Reshaping a minibinder against a Sphingopyxis blue light sensor protein

The starting design is a helical minibinder of 73 residues that lays its second and third helices, and the loop between them, against a blue light sensor protein from Sphingopyxis. All structures and outcomes here are computed rather than measured, and real binding may differ.

Target sequence: MLISTLYVSRSRIEPTRATAAIADLVEVSIANNLRRDITGALLFTGAHFAQILEGREDVITALMKSIGRDERHDQLTVINQAPLKERIFHDWALAYNGPSLFIARHVARVLASPPGVDKQRTARWLTDTMLELMTV

Starting binder: NREEELRRILRRVERIFREFGGPPSELRLVRAAIRGVFSGSVDLREFYVDVFPDIKNPRLARALRRYFRRLER

Modelled complex:
């Protein structure tokens, strides 16, 4: 069964090492995700990660366990996980790595949102934003 | 309708970026922010406060601000 998972997390990467660390992460992730038929996008703001993963449920579940153990971030929060009829992303890539205050504040608000916030609207916004950032 | 309005705004913003030679990365941020306003995920006040500081070229920022102020009426 094809599913989509969206999460946000707090980065634990030292700012002075972020460029190299993100490049290494992306290089490894591209190869692994291609092999596992995973599509989606990664977004990094310096303070936070956001990621959408699309793929087989068993594959995504196993990957999410590995992601949860990764020490490069903490406070991992799953924003939405649901069955997916069609993939939205054609491949897996880094959608954004940058210092935009607009992006950073919106991602941080998602992580800090109180109970009762409309999760579907929040997930749709993040998904649409990550897709927009990946297009030319 | 609202969907047509969004497409029209995005096309005009793209034209303004071309006129001033704005970088694609800034255009993608502005497009994402506009879509957020239309979906209700981005407050219009936050759009003005958070997005325009990311625009490096001040002439581009002024042109965009002028266009958006006309849209608010």
């Amino acid at each position: 069964m094809l599913i989509s998972t969206l999460y946000v997390s707090r980065s634990r990467i030292e700012p002075t090492r972020a460029t190299a660390a993100i490049a290494d992460l992306v290089e490894v992730s591209i190869a692994n995700n291609l092999r596992r038929d995973i599509t989606g996008a990664l977004l990094f703001t310096g303070a936070h990660f956001a990621q959408i993963l699309e793929g087989r449920e068993d594959v995504i579940t196993a990957l999410m366990k590995s992601i949860g153990r990764d020490e490069r971030h903490d406070q991992l929060t799953v924003i939405n996980q649901a069955p997916l009829k069609e993939r939205i992303f054609h491949d897996w890539a880094l959608a954004y790595n940058g210092p935009s205050l607009f992006i950073a504040r919106h991602v941080a608000r998602v992580l800090a949102s109180p109970p009762g916030v409309d999760k579907q609207r929040t997930a749709r916004w993040l998904t649409d934003t990550m897709l927009e950032l990946m297009t030319v | 309708n609202r969907e047509e309005e969004l497409r029209r705004i995005l096309r005009r913003v793209e034209r303004i970026f071309r006129e001033f030679g704005g970088p694609p990365s800034e255009l993608r941020l502005v497009r994402a922010a506009i879509r957020g306003v239309f979906s209700g995920s981005v407050d219009l006040r936050e759009f003005y406060v958070d997005v325009f500081p990311d625009i490096k070229n001040p002439r581009l920022a002024r042109a965009l601000r002028r266009y958006f102020r006309r849209l608010e009426r």

Below, residues numbered up to 73 are the binder's, and higher numbers are the target's. On helix 2, L29 and A33 rest against the target's hydrophobic I103 and F102, R28 meets L133, and R31 and R35 form salt bridges with E132. The loop lies against W125. On helix 3, E46 and D50 pair with R109 and R105, and D54 hydrogen bonds to S100.

The first design makes the swaps R28Q+D54K. R28 lies against L133 and hydrogen bonds to its backbone, while D54 bonds to S100. From what the model says, the pair likely diminishes binding, and the binder finds no reliable placement. Lysine cannot accept hydrogen bonds as aspartate does, a plausible cost, though either swap could be responsible.

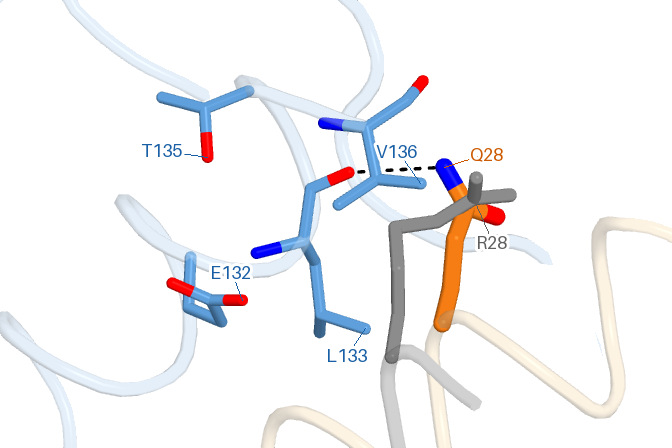
R28Q near the target's E132, L133, T135 and V136, with the old side chain gray, the new one orange and target residues blue. Only one of the repeated predictions is pictured each time, with dashes for its possible hydrogen bonds; some don't hold up in repeat predictions, and the text doesn't count them.

The next design, A32E+D54E, replaces an alanine that touches E132 and lengthens the acid at S100. After these swaps, the binder is predicted to hold the target more loosely than the starting design does. Its position becomes uncertain. A glutamate at 32 may crowd and repel E132, but the longer side chain at 54 could also contribute.

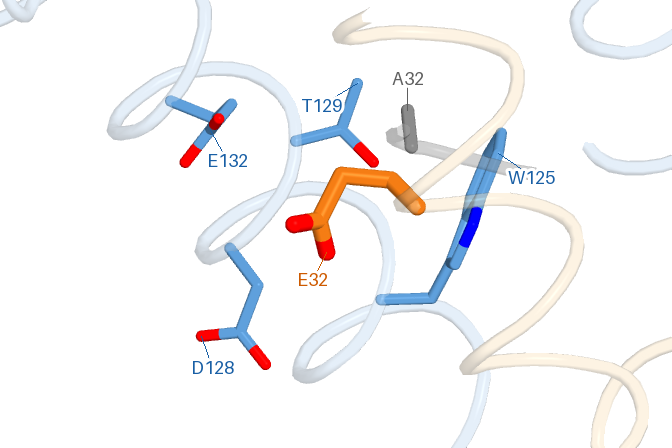
A32E with the target's W125, D128, T129 and E132.

R31Y replaces an arginine that both leans on E132 and pairs with its charge. For this binder, the swap is predicted to be about neutral. Tyrosine still touches E132, but the salt bridge goes, as does the hydrogen bond from R28 to L133. The salt bridge seems dispensable, perhaps because R35 also pairs with E132.

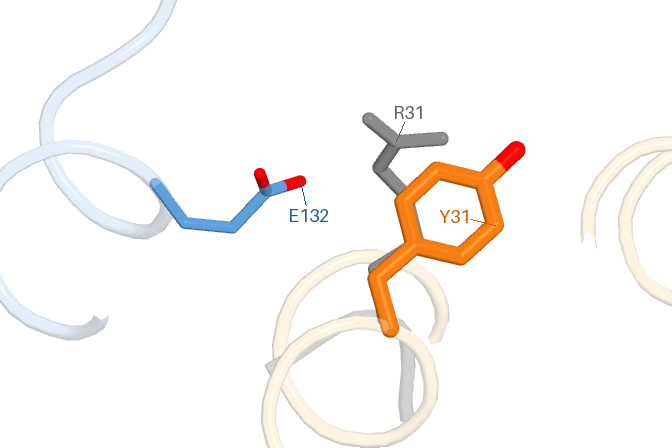
R31Y beside the target's E132.

S39G removes a side chain at the end of helix 2 that only grazes R121 and W125. With this swap, the binder is expected to bind about as strongly. The glycine backbone hydrogen bonds to R121, while A32 loses contact with E132. The serine apparently contributes little.

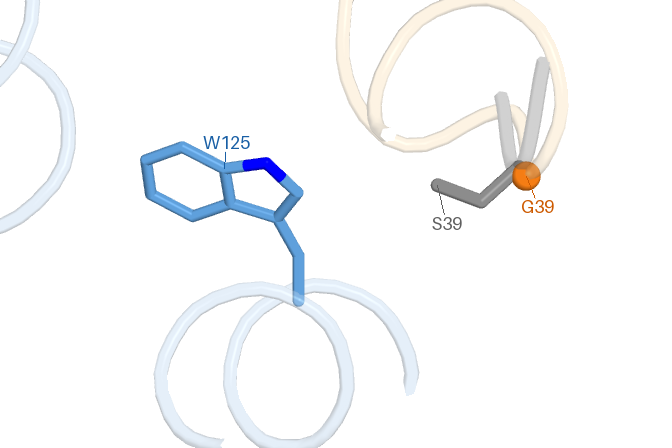
S39G near the target's W125.

R35Y+E46P alters residues that form salt bridges, R35 with E132 and E46 with R109. The model suggests that this likely weakens binding, and it gives no dependable arrangement of the complex. Both charges are gone, and proline, lacking a backbone NH, may also disturb helix 3. These effects cannot be separated.

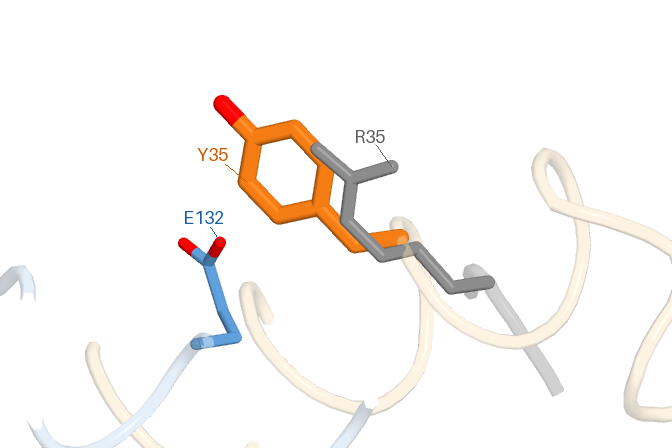
R35Y beside the target's E132.

R28S shortens the arginine that lies on L133 and bonds to its backbone. The binder is then predicted to hold on about as tightly as the starting design. Serine only brushes E132, L133 and V136, while A32 trades its E132 contact for a backbone hydrogen bond to W125. A long side chain at 28 appears optional.

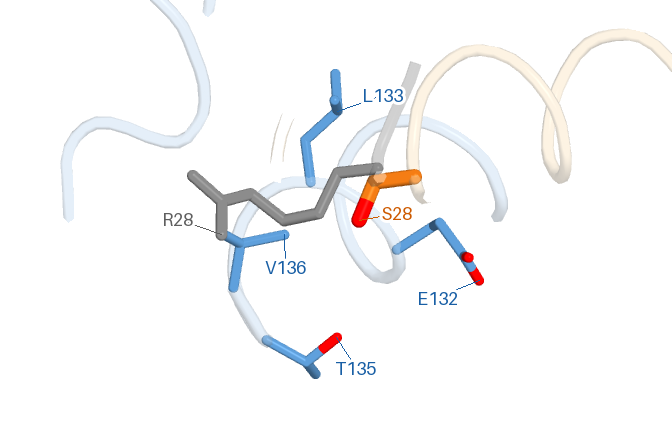
R28S with the target's E132, L133, T135 and V136.

V42N puts an amide in place of a loop valine that touches F102, H106 and W125. For this binder, the swap helps predicted binding. Asparagine keeps the F102 contact and hydrogen bonds to R105. E46 switches its salt bridge from R109 to R105, and the backbones of D50 and F102 form a hydrogen bond. A small polar residue probably suits this border between aromatic and charged surface. V42N is carried forward in the new best design so far.

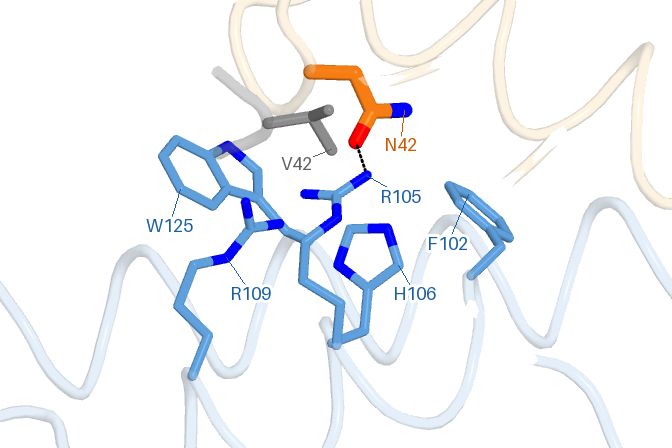
V42N among the target's F102, R105, H106, R109 and W125.

P53A+D54E comes next. In the V42N design, P53 rests on L101, and D54 hydrogen bonds to S100 and to the backbone of L101 and F102. With these swaps, the binder is expected to bind far less strongly, and it has no settled position. D54 appears to cap the start of a target helix, where backbone NH groups are exposed. Glutamate may be too long for that role, although losing the rigid proline could matter too.

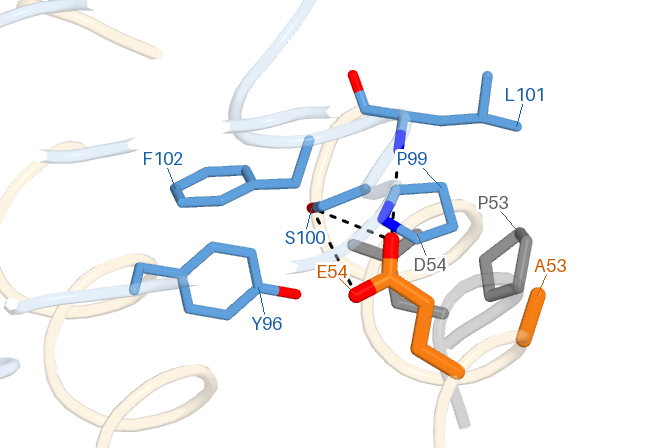
P53A+D54E with the target's Y96, P99, S100, L101 and F102.

L29M+A32Y changes the leucine lying against Y96, F102 and I103 and the alanine beside E132. By the model's account, the pair likely diminishes binding greatly. No trustworthy complex emerges. A tyrosine ring may not fit where helix 2 runs close to the target, and methionine may fill the leucine's place less well.

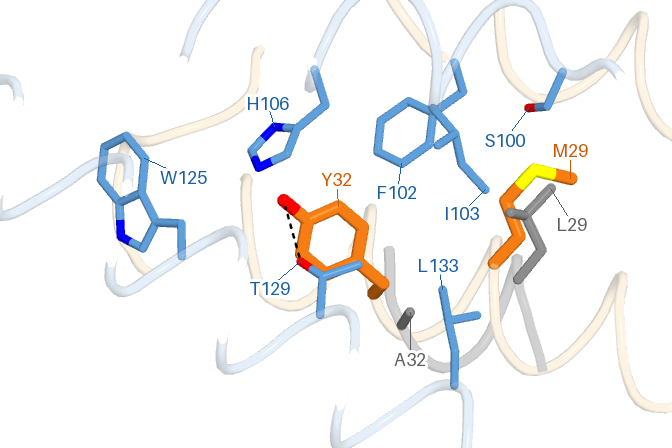
L29M+A32Y with the target's S100, F102, I103, H106, W125, T129 and L133.

R28N+R31H replaces the arginines that contact L133 and E132, respectively. Afterward, the binder is predicted to hold about as tightly as the best design so far. N28 keeps both the contact with L133 and the bond to its backbone, while H31 makes no lasting contact. Neither positive charge seems essential.

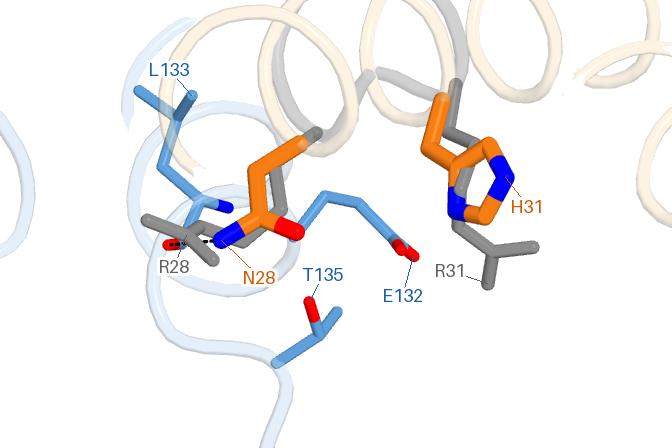
R28N+R31H near the target's E132, L133 and T135.

L29A+A32S trims the leucine on Y96, F102 and I103 and adds a hydroxyl to the alanine touching E132. For this binder, the combination severely hinders predicted binding, leaving its placement unresolved. Alanine would cover much less of the hydrophobic patch than leucine, a likely cost, though this design alone cannot tell the swaps apart.

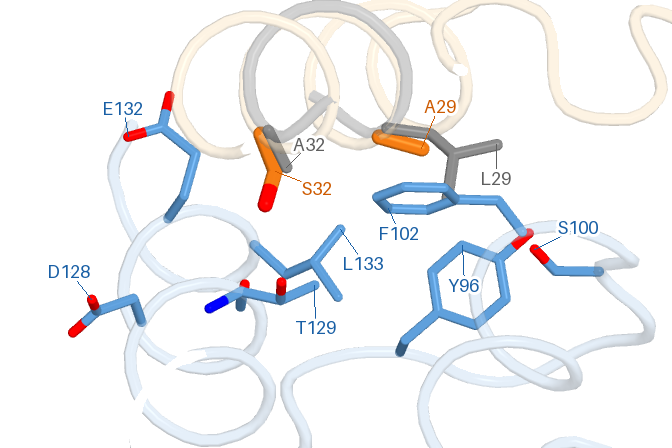
L29A+A32S laid onto the earlier design's pose, with the target's Y96, S100, F102, D128, T129, E132 and L133.

L29D+G40P changes the same leucine along with a loop glycine that just skims W125. So edited, the binder is expected to bind much less strongly, and the model cannot place it with assurance. Burying a charge against Y96, F102 and I103 is probably costly, and proline may also force the loop into a different shape.

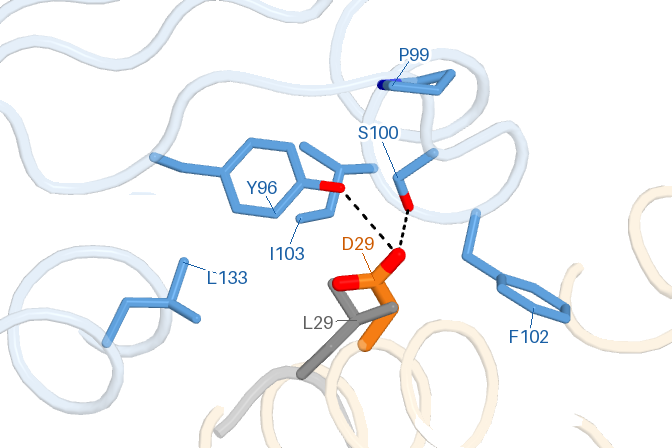
L29D with the target's Y96, P99, S100, F102, I103 and L133.

R28K keeps the positive charge of the residue that touches L133 and bonds to its backbone. From what the model says, it likely has little effect on binding. Lysine retains the contact without the hydrogen bond, and L29 gains a contact with S100. As with serine, the bond seems expendable.

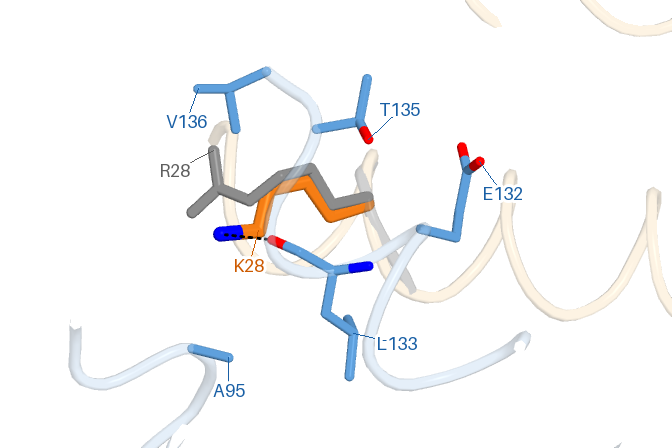
R28K with the target's A95, E132, L133, T135 and V136.

E46K reverses the charge of a glutamate that now lies against R105 and forms a salt bridge with it. After this swap, the binder is predicted to hold far more loosely than the best design so far, with no clear docking position. Lysine would face both R105 and R109, so repulsion between like charges is the likely reason.

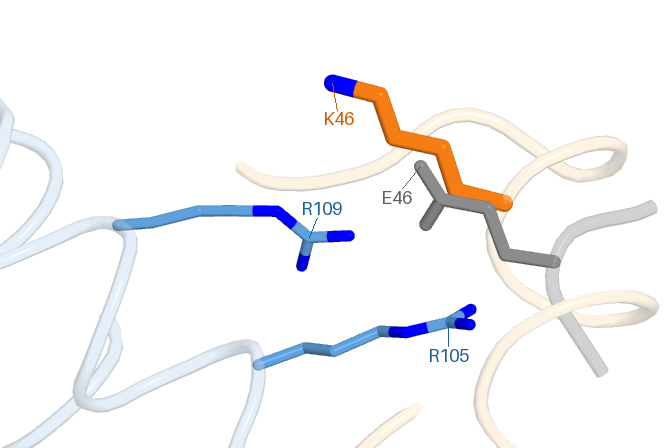
E46K facing the target's R105 and R109.

S25V+S41E replaces a serine that scarcely reaches Y96 and a loop serine that touches W125 and bonds through its backbone to R109. For this binder, the pair greatly helps predicted binding. V25 sits against Y96. E41 keeps the serine's contacts, lies along R121 and forms salt bridges with R109 and R121. L29 and N42 leave F102 and pick up L133 and W125, respectively, and E46 loses its salt bridge. Added hydrophobic contact and better charge matching may both contribute. Both swaps join V42N in the best design so far.

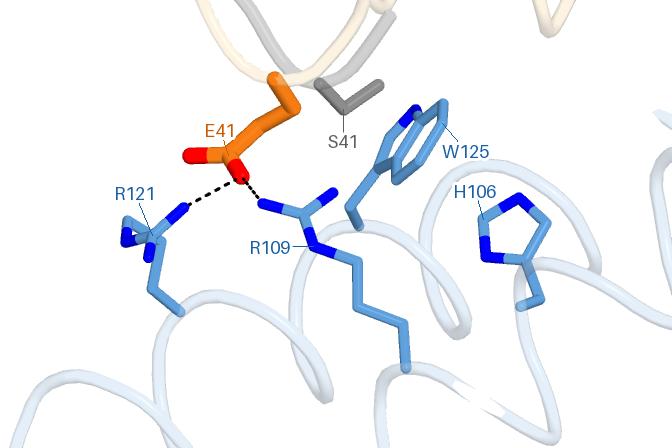
S41E among the target's H106, R109, R121 and W125.

D50W+P53M replaces the proline on L101 and an aspartate that touches L101, F102 and R105, pairs with the charge of R105 and bonds backbone to backbone with F102. With these swaps, the binder is expected to bind far less strongly. M53 still touches L101, but W50 keeps only its packing against F102. E46 gains salt bridges to R105 and R109, while E41 loses its bridge to R109. Added bulk apparently cannot replace the aspartate's polar interactions, though the proline's loss may share the blame.

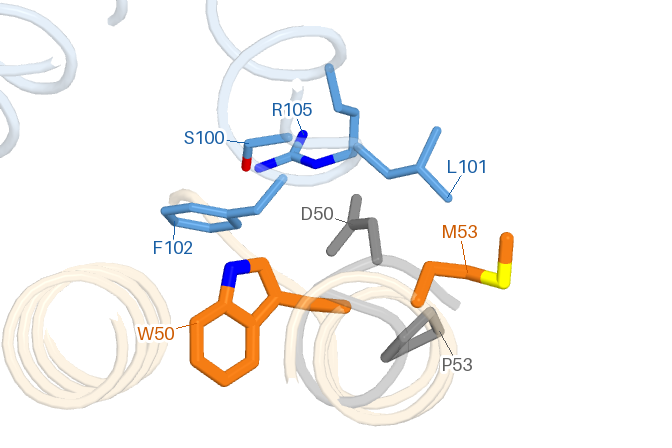
D50W+P53M with the target's S100, L101, F102 and R105.

V25G+A32Y removes the valine side chain on Y96 and enlarges the alanine, which now touches T129 and E132. The model indicates that this likely reduces binding sharply, and it offers no convincing pose. Tyrosine may again be too large, while glycine gives up the Y96 contact and could loosen helix 2.

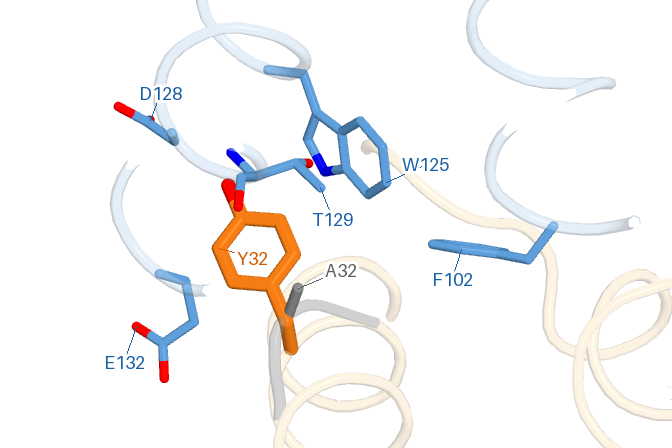
A32Y with the target's F102, W125, D128, T129 and E132.

E41R+D54E reverses the charge paired with R109 and R121 and lengthens the aspartate bonded to S100, L101 and F102. The binder's predicted hold is then much looser than that of the best design so far. R41 abandons the target's arginines for salt bridges with D128 and E132, and R31 loses E132. E54 still bonds to the L101 backbone, but no longer to S100 or F102. The new salt bridges seem a poor exchange, although the incomplete helix cap may also explain the drop.

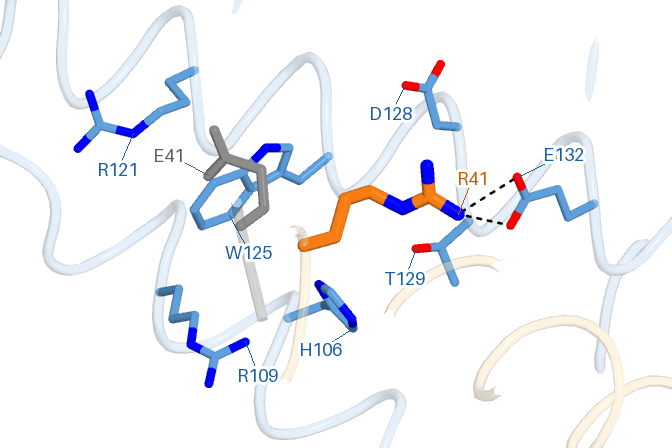
E41R with the target's H106, R109, R121, W125, D128, T129 and E132.

A32S+F68I changes the alanine on T129 and E132 and a helix 4 phenylalanine with no persistent target contact. For this binder, the pair helps predicted binding. S32 keeps the alanine's contacts, reaches F102, hydrogen bonds to T129 and bonds through its backbone to W125. L29 regains F102 as V51 loses it. Serine seems small enough to fit while adding a polar partner, which suggests that L29A was the trouble in the earlier pairing. I68 also stays off the target, so contacts do not explain any part it plays. Both swaps are kept.

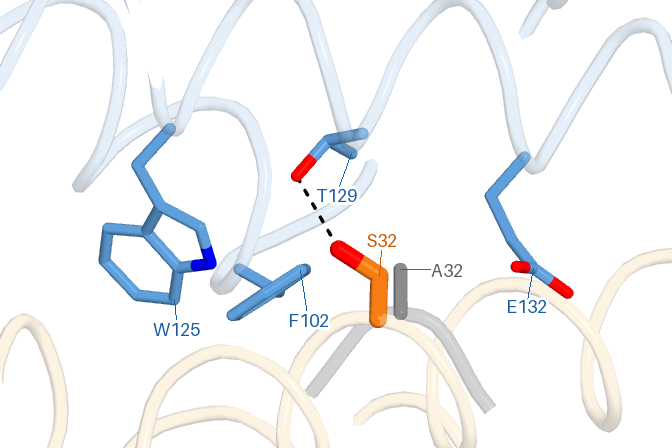
A32S with the target's F102, W125, T129 and E132.

This design is the best overall. It carries S25V+A32S+S41E+V42N+F68I and is predicted to bind far better than the start, with a confidently modelled interface.

Final binder: NREEELRRILRRVERIFREFGGPPVELRLVRSAIRGVFSGENDLREFYVDVFPDIKNPRLARALRRYIRRLER

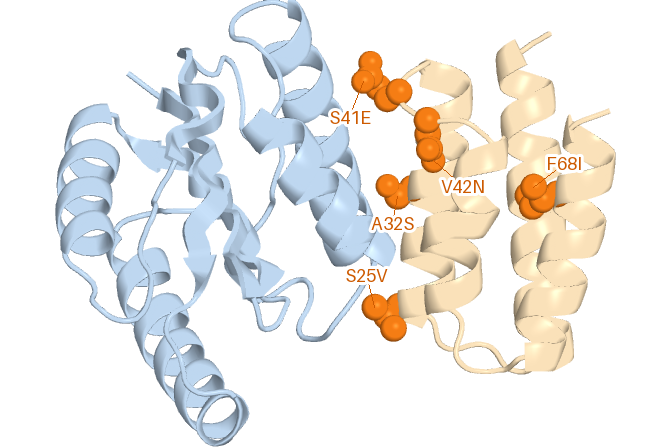
The whole final complex, with the target pale blue, the binder pale orange and the side chains that differ from the start as orange spheres.

The predictions favor a binder that covers the target's hydrophobic patch and meets the arginines beside it with acids. On helix 2, that means leucine at 29 against Y96, F102, I103 and L133, valine at 25 on Y96, and a small residue at 32, where serine can bond to T129. In the loop, they favor glutamate at 41 for R109 and R121 and asparagine at 42 for R105. On helix 3, they favor keeping the acids at 46 and 50 near R105, proline at 53 on L101, and the short aspartate at 54 capping the target helix. Positions 28, 31 and 39 tolerate the swaps tried without predicted gain.

The predictions argue against positive charge at 41 or 46, bulk at 32 or 50, a small or charged residue at 29, proline at 40 or 46, and a longer side chain at 54. Among these, only E46K is tested alone, so the other cautions are inferences from paired swaps.